Q: Two chains are in play. The target is a sensor histidine kinase from Clostridium cochlearium, perhaps only one domain of it: MEEDVRVDFLQKSEFQLNRMEWLIINLLKIARLEAQAINFQKKSILGINCIQKALISLKFKSDEKHQKIVVSGNLDNVYFYVDEQWTIEAILNIIKNCIEHTKEGGEIKVHISETPLFSRILIEDNGEGIDKKDLPHIFERFYKGSNSVNAESVGIGLALTKVIIERQGGTILVNSKKGKGSKFTITFLKGII
The binder is a 63-residue minibinder, and this starting sequence is the first baseline: MIKLKDGVVEIEDDDGDKAYRHLPSSEIIEKLAKKLGLSSSEYIRVLIEEAIDIFKKKNGIKQ

Predicted starting complex, target first:
């Protein structure tokens, strides 16, 4: 009985230390990106490869919730002129946010498309959605939305995503309605420039 | 209704639903605009119009 309480305490302490380490690492990433504009090794990268690599580390989470992740669009022909590893991390953080805010049995859609000027990744969930009051603030560090009871790290992951995308010249469009889900569109200028 | 403040474009439709497009810094906007032969203002207008197209396209199916 004393041993069970001691094991539980040690596990809770390890969890908090790992969380603090994760927060520190990601805050340092943000600070370095904001202070230094030159760590991106941009190359022409096939968009589906970035998405598939991001999904590898998220499969366990989505499978636990019995969620469906559907990838569609122009999978063979849309390229992004980006740093691959940083962009995978940005995409991963958005999809992770979608998984955390979508109920069991829900759906996450990832759509790759292009226009003459832009390459696009659309990431959409049919989850709880984002309240109008929270929507302008979701990329702020440590911001917790009024309806995000289970989202522990959303404020840091989305904040890092914003920095990664914007430092590469990309944009993020967010659109959401409470009860209807959320939609994130990442847009990059095509690499002919 | 469209507002631009602090690098964020706010778009509001007739139903009061909102979308937010977060733009890169003015320095990066200027570099990208120059590569396209545009002013910064012209490139920002392109980004606003693209955001409207994406936002209206989602809503147009339900109209």
């Amino acid at each position: 009985m004393e041993e069970d309480v001691r094991v539980d305490f040690l596990q809770k302490s390890e969890f908090q230390l790992n969380r603090m380490e994760w927060l520190i690492i990601n805050l340092l990433k943000i600070a370095r990106l904001e202070a230094q504009a030159i760590n991106f090794q941009k190359k022409s990268i096939l968009g589906i490869n970035c998405i598939q690599k991001a999904l590898i580390s998220l499969k366990f989470k989505s499978d636990e919730k019995h969620q469906k992740i559907v990838v569609s669009g122009n999978l063979d022909n849309v390229y992004f002129y980006v740093d691959e590893q940083w962009t995978i991390e940005a995409i991963l953080n958005i999809i992770k946010n979608c998984i955390e805010h979508t109920k069991e049995g829900g759906e996450i859609k990832v759509h790759i498309s292009e226009t003459p000027l832009f390459s696009r990744i659309l990431i959409e969930d049919n989850g709880e959605g984002i309240d109008k009051k929270d929507l302008p603030h979701i990329f702020e560090r440590f911001y917790k939305g009024s309806n995000s009871v289970n989202a522990e790290s959303v404020g840091i992951g989305l904040a890092l995503t914003k920095v990664i995308i914007e430092r590469q010249g990309g944009t993020i469009l967010v659109n959401s309605k409470k009860g209807k889900g959320s939609k994130f569109t990442i847009t990059f200028l095509k690499g002919i420039i | 209704m469209i507002k631009l403040k602090d690098g964020v474009v706010e778009i509001e439709d007739d139903d009061g639903d909102k979308a937010y497009r977060h733009l890169p810094s003015s320095e990066i906007i200027e570099k990208l605009a120059k590569k396209l032969g545009l002013s910064s203002s012209e490139y920002i207008r392109v980004l606003i119009e693209e955001a409207i197209d994406i936002f209206k396209k989602k809503n147009g199916i339900k109209q």
Where do they meet?

A: The binder uses a strand (around residues 16 to 23) and two helices. Its strand pairs with the target strand running through Ile172 and Val174, while its helices cover target residues including Phe118, Arg120, Leu173 and Leu189. Target lysines and arginines, such as Arg120, Arg167, Lys177 and Lys183, add positive charge. The structures and the changes in binding are all computed; none is measured.

Q: Take L36G+E50L, one mutation in each helix. How does it fare?

A: This variant is predicted to impair binding severely, so the baseline stays. Leu36 packs on the target's Leu189, and Glu50 packs on Phe118 and forms a salt bridge with Arg120. The variant has no reliable predicted pose, so its new contacts can't be read. Glycine has no side chain to offer Leu189 and leucine can't pair with Arg120's charge; either loss may contribute.

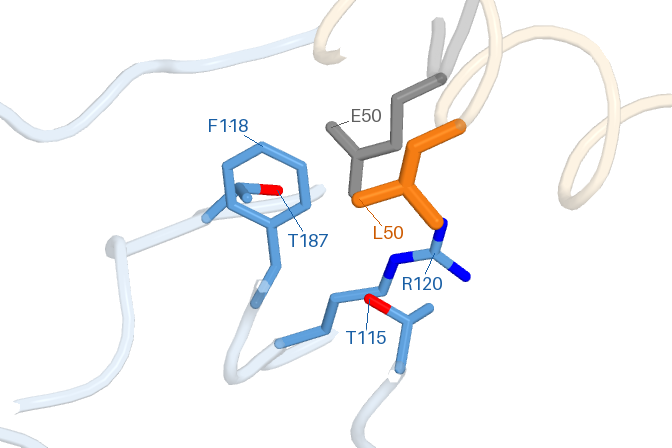
Binder residue 50 in E50L, with the old side chain gray, the new one orange and target residues including Phe118 and Arg120 blue, laid onto the earlier pose. Only one of the repeated predictions is pictured each time, with dashes for its possible hydrogen bonds; only those that persist from model to model count as bonds in the text.

Q: And L23V+I54V, at the end of the strand and in the second helix?

A: It ranks far lower, and the baseline is unchanged. Val23 keeps Leu23's faint contacts with Glu166 and Thr171. Val54 still packs on Arg120 and Leu173, and adds Thr185. Elsewhere, Arg21 loses its hydrogen bond to Thr187 and Ala51 its packing on Leu173, while Glu50 gains a hydrogen bond to Thr187. These mixed shifts don't explain so large a drop.

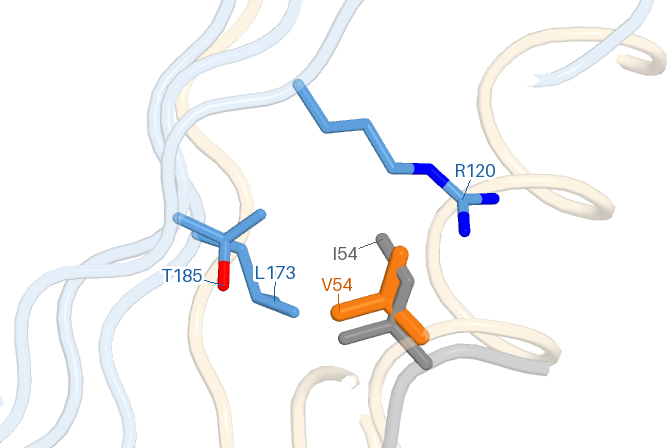
I54V beside the target's Arg120, Leu173 and Thr185.

Q: What if position 54 becomes leucine and the lysine one turn further along becomes aromatic: I54L+K58F?

A: This variant is predicted to improve binding and becomes the baseline. Leu54 keeps Arg120 and Leu173 and adds Thr185. Lys58 packs only on the target's Lys183; Phe58 spreads over Asn175, Ser176, Lys180 and Lys183, and its backbone hydrogen-bonds to Lys180. A likely reason is that phenylalanine removes a positive charge from a lysine-rich patch, though the two mutations aren't separated.

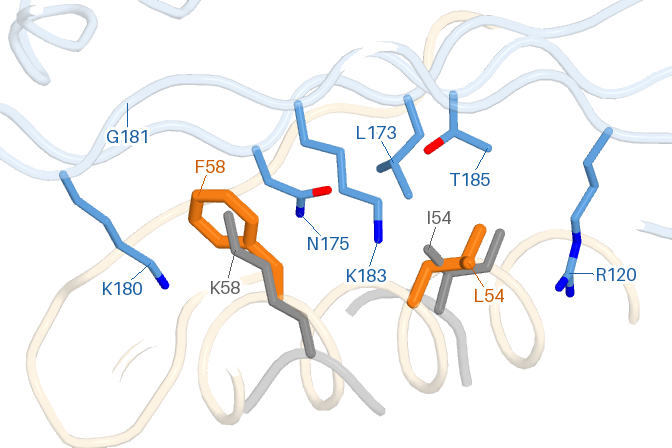
K58F and I54L beside target residues including Leu173, Asn175, Lys180 and Lys183.

Q: Next, A19G+L54D, in the strand and the second helix?

A: Predicted binding is severely impaired, and the baseline holds. Ala19 packs on the target's Asn175, and Leu54 on Arg120, Leu173 and Thr185. With no dependable pose, the replacement contacts are unknown. Aspartate's charge probably suits the spot beside Leu173 poorly, but glycine's share can't be told apart.

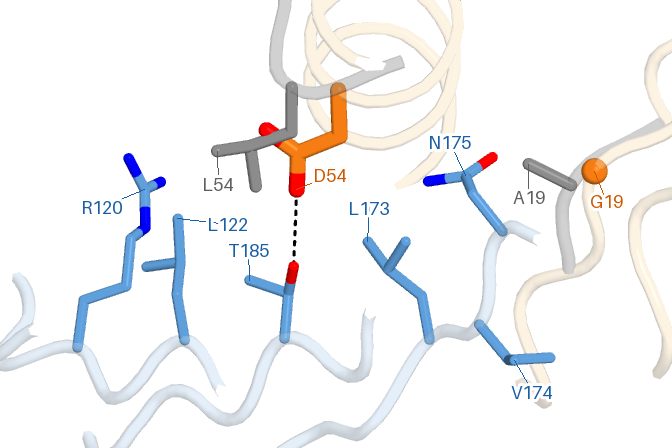
L54D and A19G beside target residues including Arg120, Leu173 and Asn175.

Q: How about I28R+E50V, again touching both helices?

A: It ranks far lower and isn't carried forward. Ile28 packs on the target's Arg167, while Glu50 holds the salt bridge with Arg120. No trustworthy pose emerges for the variant. Charge offers a plausible reason at both sites: arginine would face another arginine, and valine can't answer Arg120.

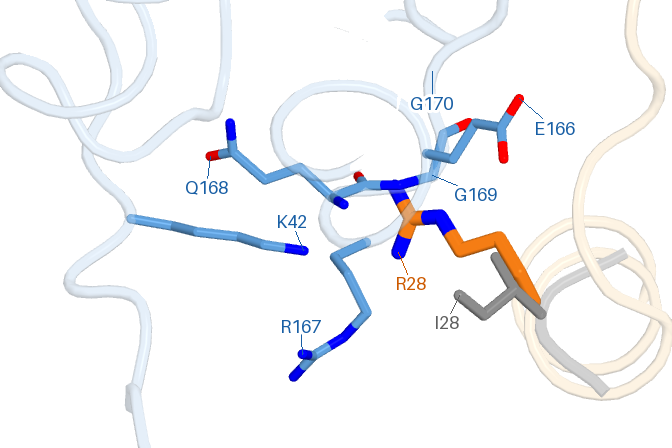
I28R near the target's Glu166, Arg167 and Gly169, laid onto the earlier pose.

Q: Consider Y20P+L54I, a proline in the strand plus a return to isoleucine in the helix.

A: The variant is predicted to impair binding by a wide margin, leaving the baseline in place. Tyr20 packs on the target's Leu135 and Pro136, and pairs backbone to backbone with Val174. The new pose is too uncertain to read. Proline commonly disrupts strand pairing, which makes it the stronger suspect, since the starting design already carries Ile54. Still, no variant isolates it.

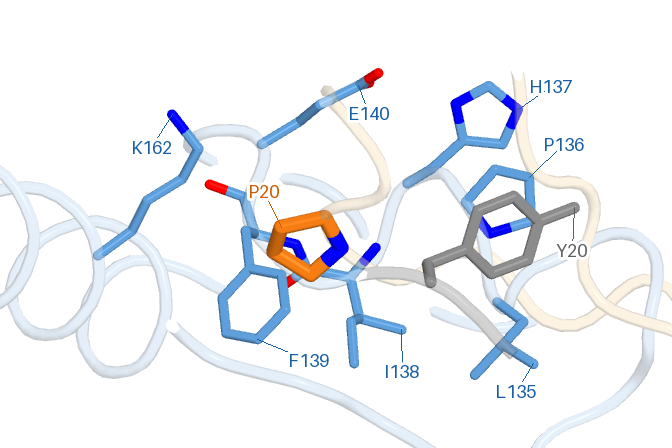
Y20P near target residues including Leu135, Pro136 and Phe139, laid onto the earlier pose.

Q: What about two subtler mutations in the second helix, L47I+A51G?

A: Its rank falls far below the baseline, which stays. Leu47 packs on the target's Phe118 and Thr171, and Ala51 on Leu173; Ile47 and Gly51 only graze those same residues. Lys35 gains packing on Ile193. The thinner hydrophobic contact is a reasonable explanation, shared between the two mutations.

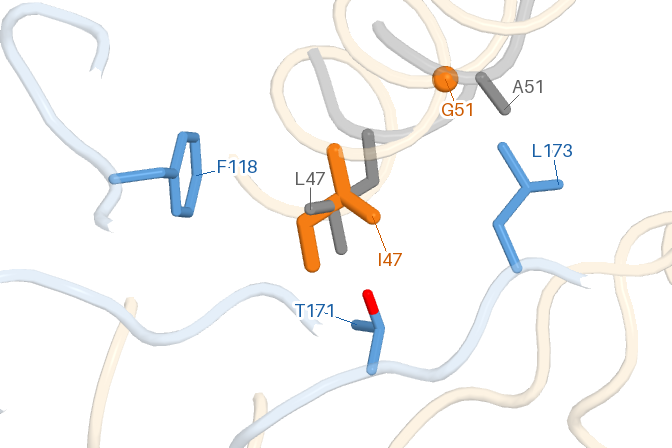
L47I and A51G beside the target's Phe118, Thr171 and Leu173.

Q: And D17G+A19Q, both in the strand?

A: This one, too, is predicted to impair binding severely, and the baseline remains. Asp17 packs on and forms a salt bridge with the target's Lys177; Ala19 sits against Asn175. No pose is reliable enough to show what replaces them. Glutamine is much larger than alanine, so crowding at 19 is possible, but that is tentative.

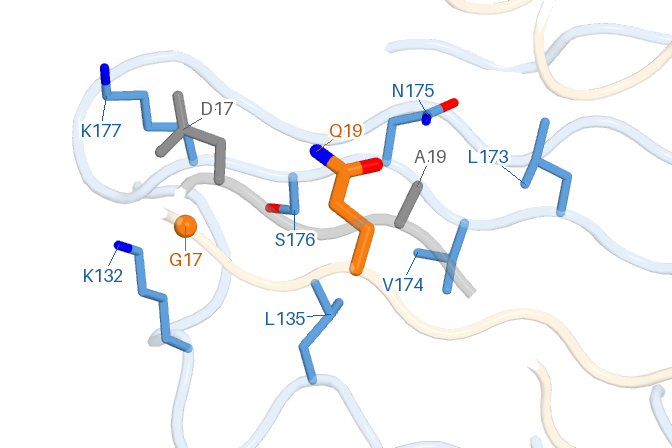
A19Q and D17G near target residues including Asn175 and Lys177, laid onto the earlier pose.

Q: Suppose Tyr20 loses only its hydroxyl and Phe58 becomes methionine: Y20F+F58M?

A: The variant ranks lower, so the baseline stays. Phe20 keeps all of Tyr20's listed contacts. Met58 drops Asn175, Ser176 and Lys180, packing instead on Leu173 and Lys183, with its backbone hydrogen-bonded to Lys183. Ala51 loses Leu173, although Asp53 gains a salt bridge with Arg120. Losing the aromatic ring's broad contact at 58 may matter most, but the pairing leaves doubt.

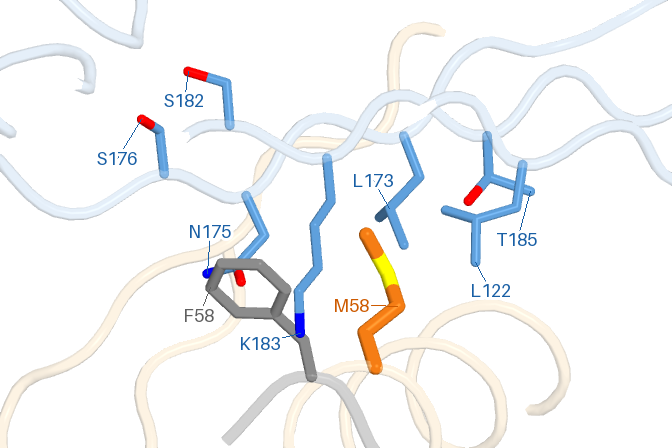
F58M beside target residues including Leu173, Asn175 and Lys183.

Q: Then R21N+K35E, in the strand and the first helix?

A: Binding is predicted to be impaired, and the baseline is kept. Arg21 hydrogen-bonds to the target's Thr171 and Thr187 and packs on Thr171 and Leu173. Asn21 keeps only Leu173, packing there and hydrogen-bonding to its backbone. Residue 35 makes the same faint contact with Ile192 either way. Asparagine's shorter side chain probably can't span both threonines.

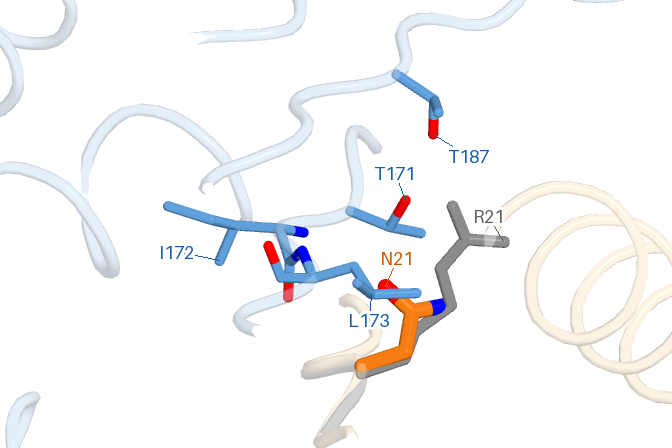
R21N beside the target's Thr171, Leu173 and Thr187.

Q: What does I28T+Y43V do, with one smaller side chain in each helix?

A: It ranks lower and leaves the baseline unchanged. Ile28's packing on the target's Arg167 gives way to slight contact with Glu166 and Gly169. Tyr43 packs on Phe118, but Val43 only brushes Leu189, and Leu47 shifts from Phe118 to Leu189 as well. Smaller side chains probably cover less of the target, and a new hydrogen bond from Glu50 to Thr187 doesn't make up for it.

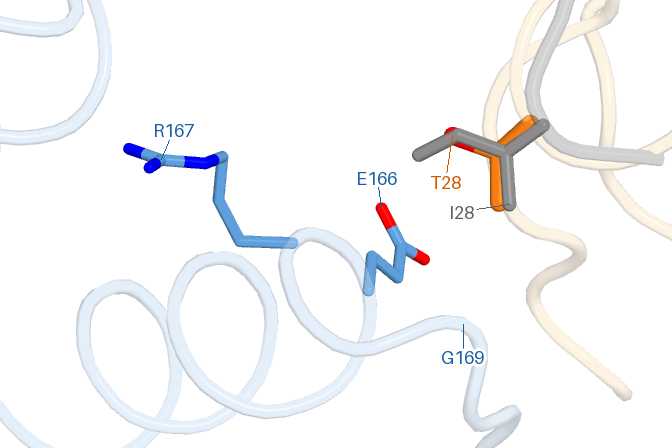
I28T beside the target's Glu166, Arg167 and Gly169.

Q: And D15N+D17S, which takes two negative charges off the strand end?

A: Predicted binding is essentially unchanged, so the baseline is retained. Asp15's faint contact with the target's Lys132 disappears, as does Gly16's backbone hydrogen bond to it. Ser17 merely touches Lys177, without the salt bridge. That charge pairing may therefore add little here, though two offsetting effects can't be excluded.

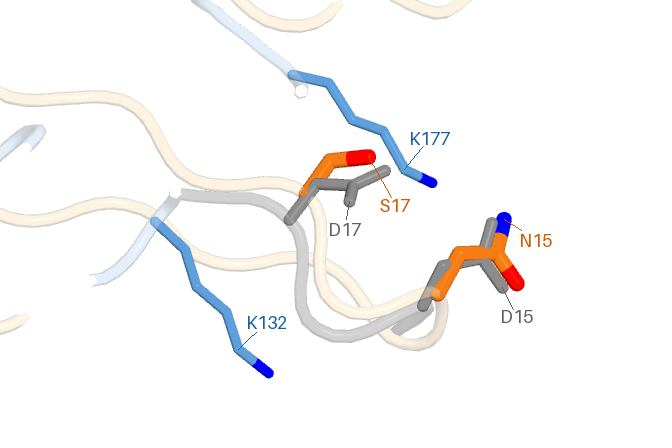
D17S and D15N beside the target's Lys132 and Lys177.

Q: Try L23K+F58H, a lysine in the strand and a different ring in the helix.

A: The prediction is a severe loss of binding, and the baseline stands. Lys23 keeps Leu23's weak contacts and adds a faint one to Gly170. His58 retains only Lys183, through packing and a backbone hydrogen bond, giving up Asn175, Ser176 and Lys180. Histidine's smaller, more polar ring may suit this patch less well than phenylalanine's, but Lys23 could also contribute.

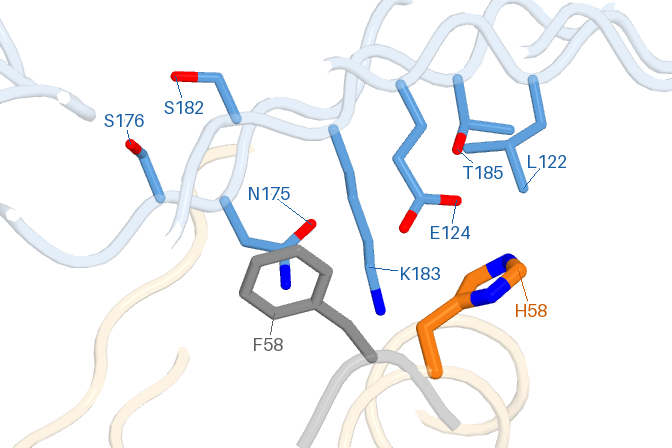
F58H beside target residues including Asn175, Ser176 and Lys183.

Q: How does H22Y+L36V do, in the strand and the first helix?

A: It ranks higher and becomes the new baseline. Tyr22 keeps His22's backbone pairing with the target's Ile172 and its packing on Phe139 and Lys162. It also packs on Ile172, and its side chain hydrogen-bonds to the backbone of Pro136. Val36 keeps Leu189 and adds Leu117. Glu50 stops packing on Phe118 but retains its salt bridge. Tyrosine's larger aromatic side chain plausibly helps, though Val36 may share the credit.

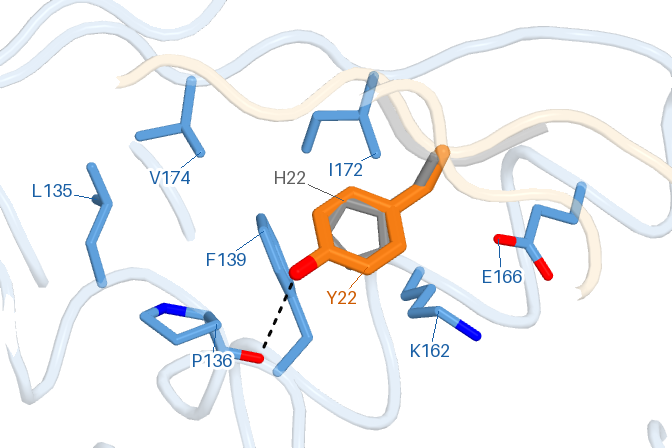
H22Y beside target residues including Pro136, Phe139, Lys162 and Ile172.

Q: With that baseline, what about two neighboring strand mutations, Y20F+R21Y?

A: This variant ranks far lower and is not adopted. Phe20 again preserves Tyr20's listed contacts. Tyr21 keeps the hydrogen bond to the target's Thr171 and adds packing on Ile172, but loses the bond to Thr187; Leu23 also loses Thr171. The missing Thr187 bond may contribute, yet these contacts only partly explain so large a fall.

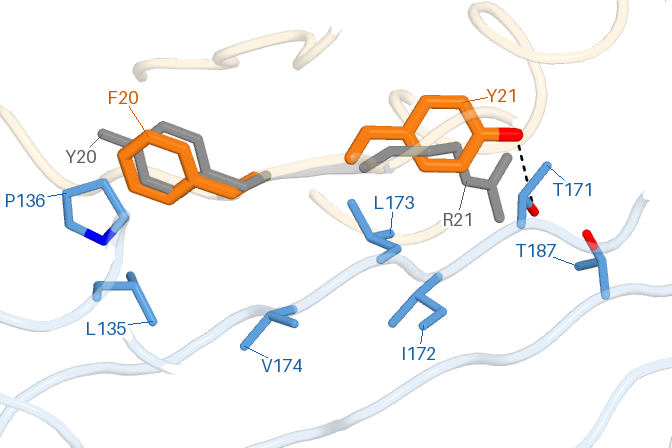
Y20F and R21Y beside target residues including Pro136, Thr171, Leu173 and Thr187.

Q: And I28Y+E50K, in the two helices?

A: Binding is predicted to be severely impaired, and the baseline stays. Ile28 packs on the target's Arg167, and Glu50 forms the salt bridge with Arg120. The variant's pose is too unsure to show new contacts. Lysine would put positive charge near Arg120, a likely source of repulsion, but Tyr28's effect isn't isolated.

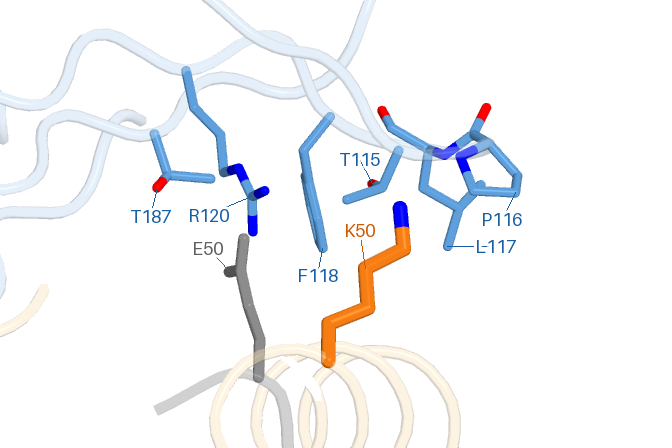
E50K near target residues including Phe118, Arg120 and Thr187, laid onto the earlier pose.

Q: Which design is best overall, then?

A: The baseline carrying H22Y, L36V, I54L and K58F, which ranks far higher than the starting design. Its sequence is: MIKLKDGVVEIEDDDGDKAYRYLPSSEIIEKLAKKVGLSSSEYIRVLIEEAIDLFKKFNGIKQ

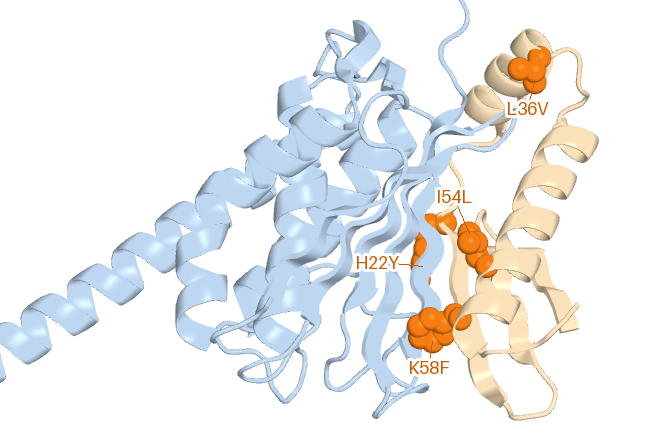
The whole final complex, target pale blue and binder pale orange, with the side chains that differ from the start as orange spheres.

Q: What does this target want from a binder?

A: The predictions favor a strand that pairs with Ile172 and Val174, with tyrosine at 20 and 22 reaching the Pro136 region and arginine at 21 bridging Thr171 and Thr187. Proline at 20 is best avoided. On the helices, they favor hydrophobic side chains at 28, 36, 47 and 54: valine at 36, leucine at 47 and 54, and isoleucine at 28. Tyrosine at 43 suits Phe118, and small alanine fits at 19 and 51.

Position 50 favors glutamate opposite Arg120; leucine, valine and lysine all appear in variants that rank far lower. Position 58 favors phenylalanine over lysine, methionine or histidine. The salt bridge from Asp17 to Lys177 looks dispensable. Avoid adding positive charge near the target's arginines and lysines, or a negative charge at 54 beside Leu173. Because every variant pairs two mutations, each of these lessons is a lead, not an isolated effect.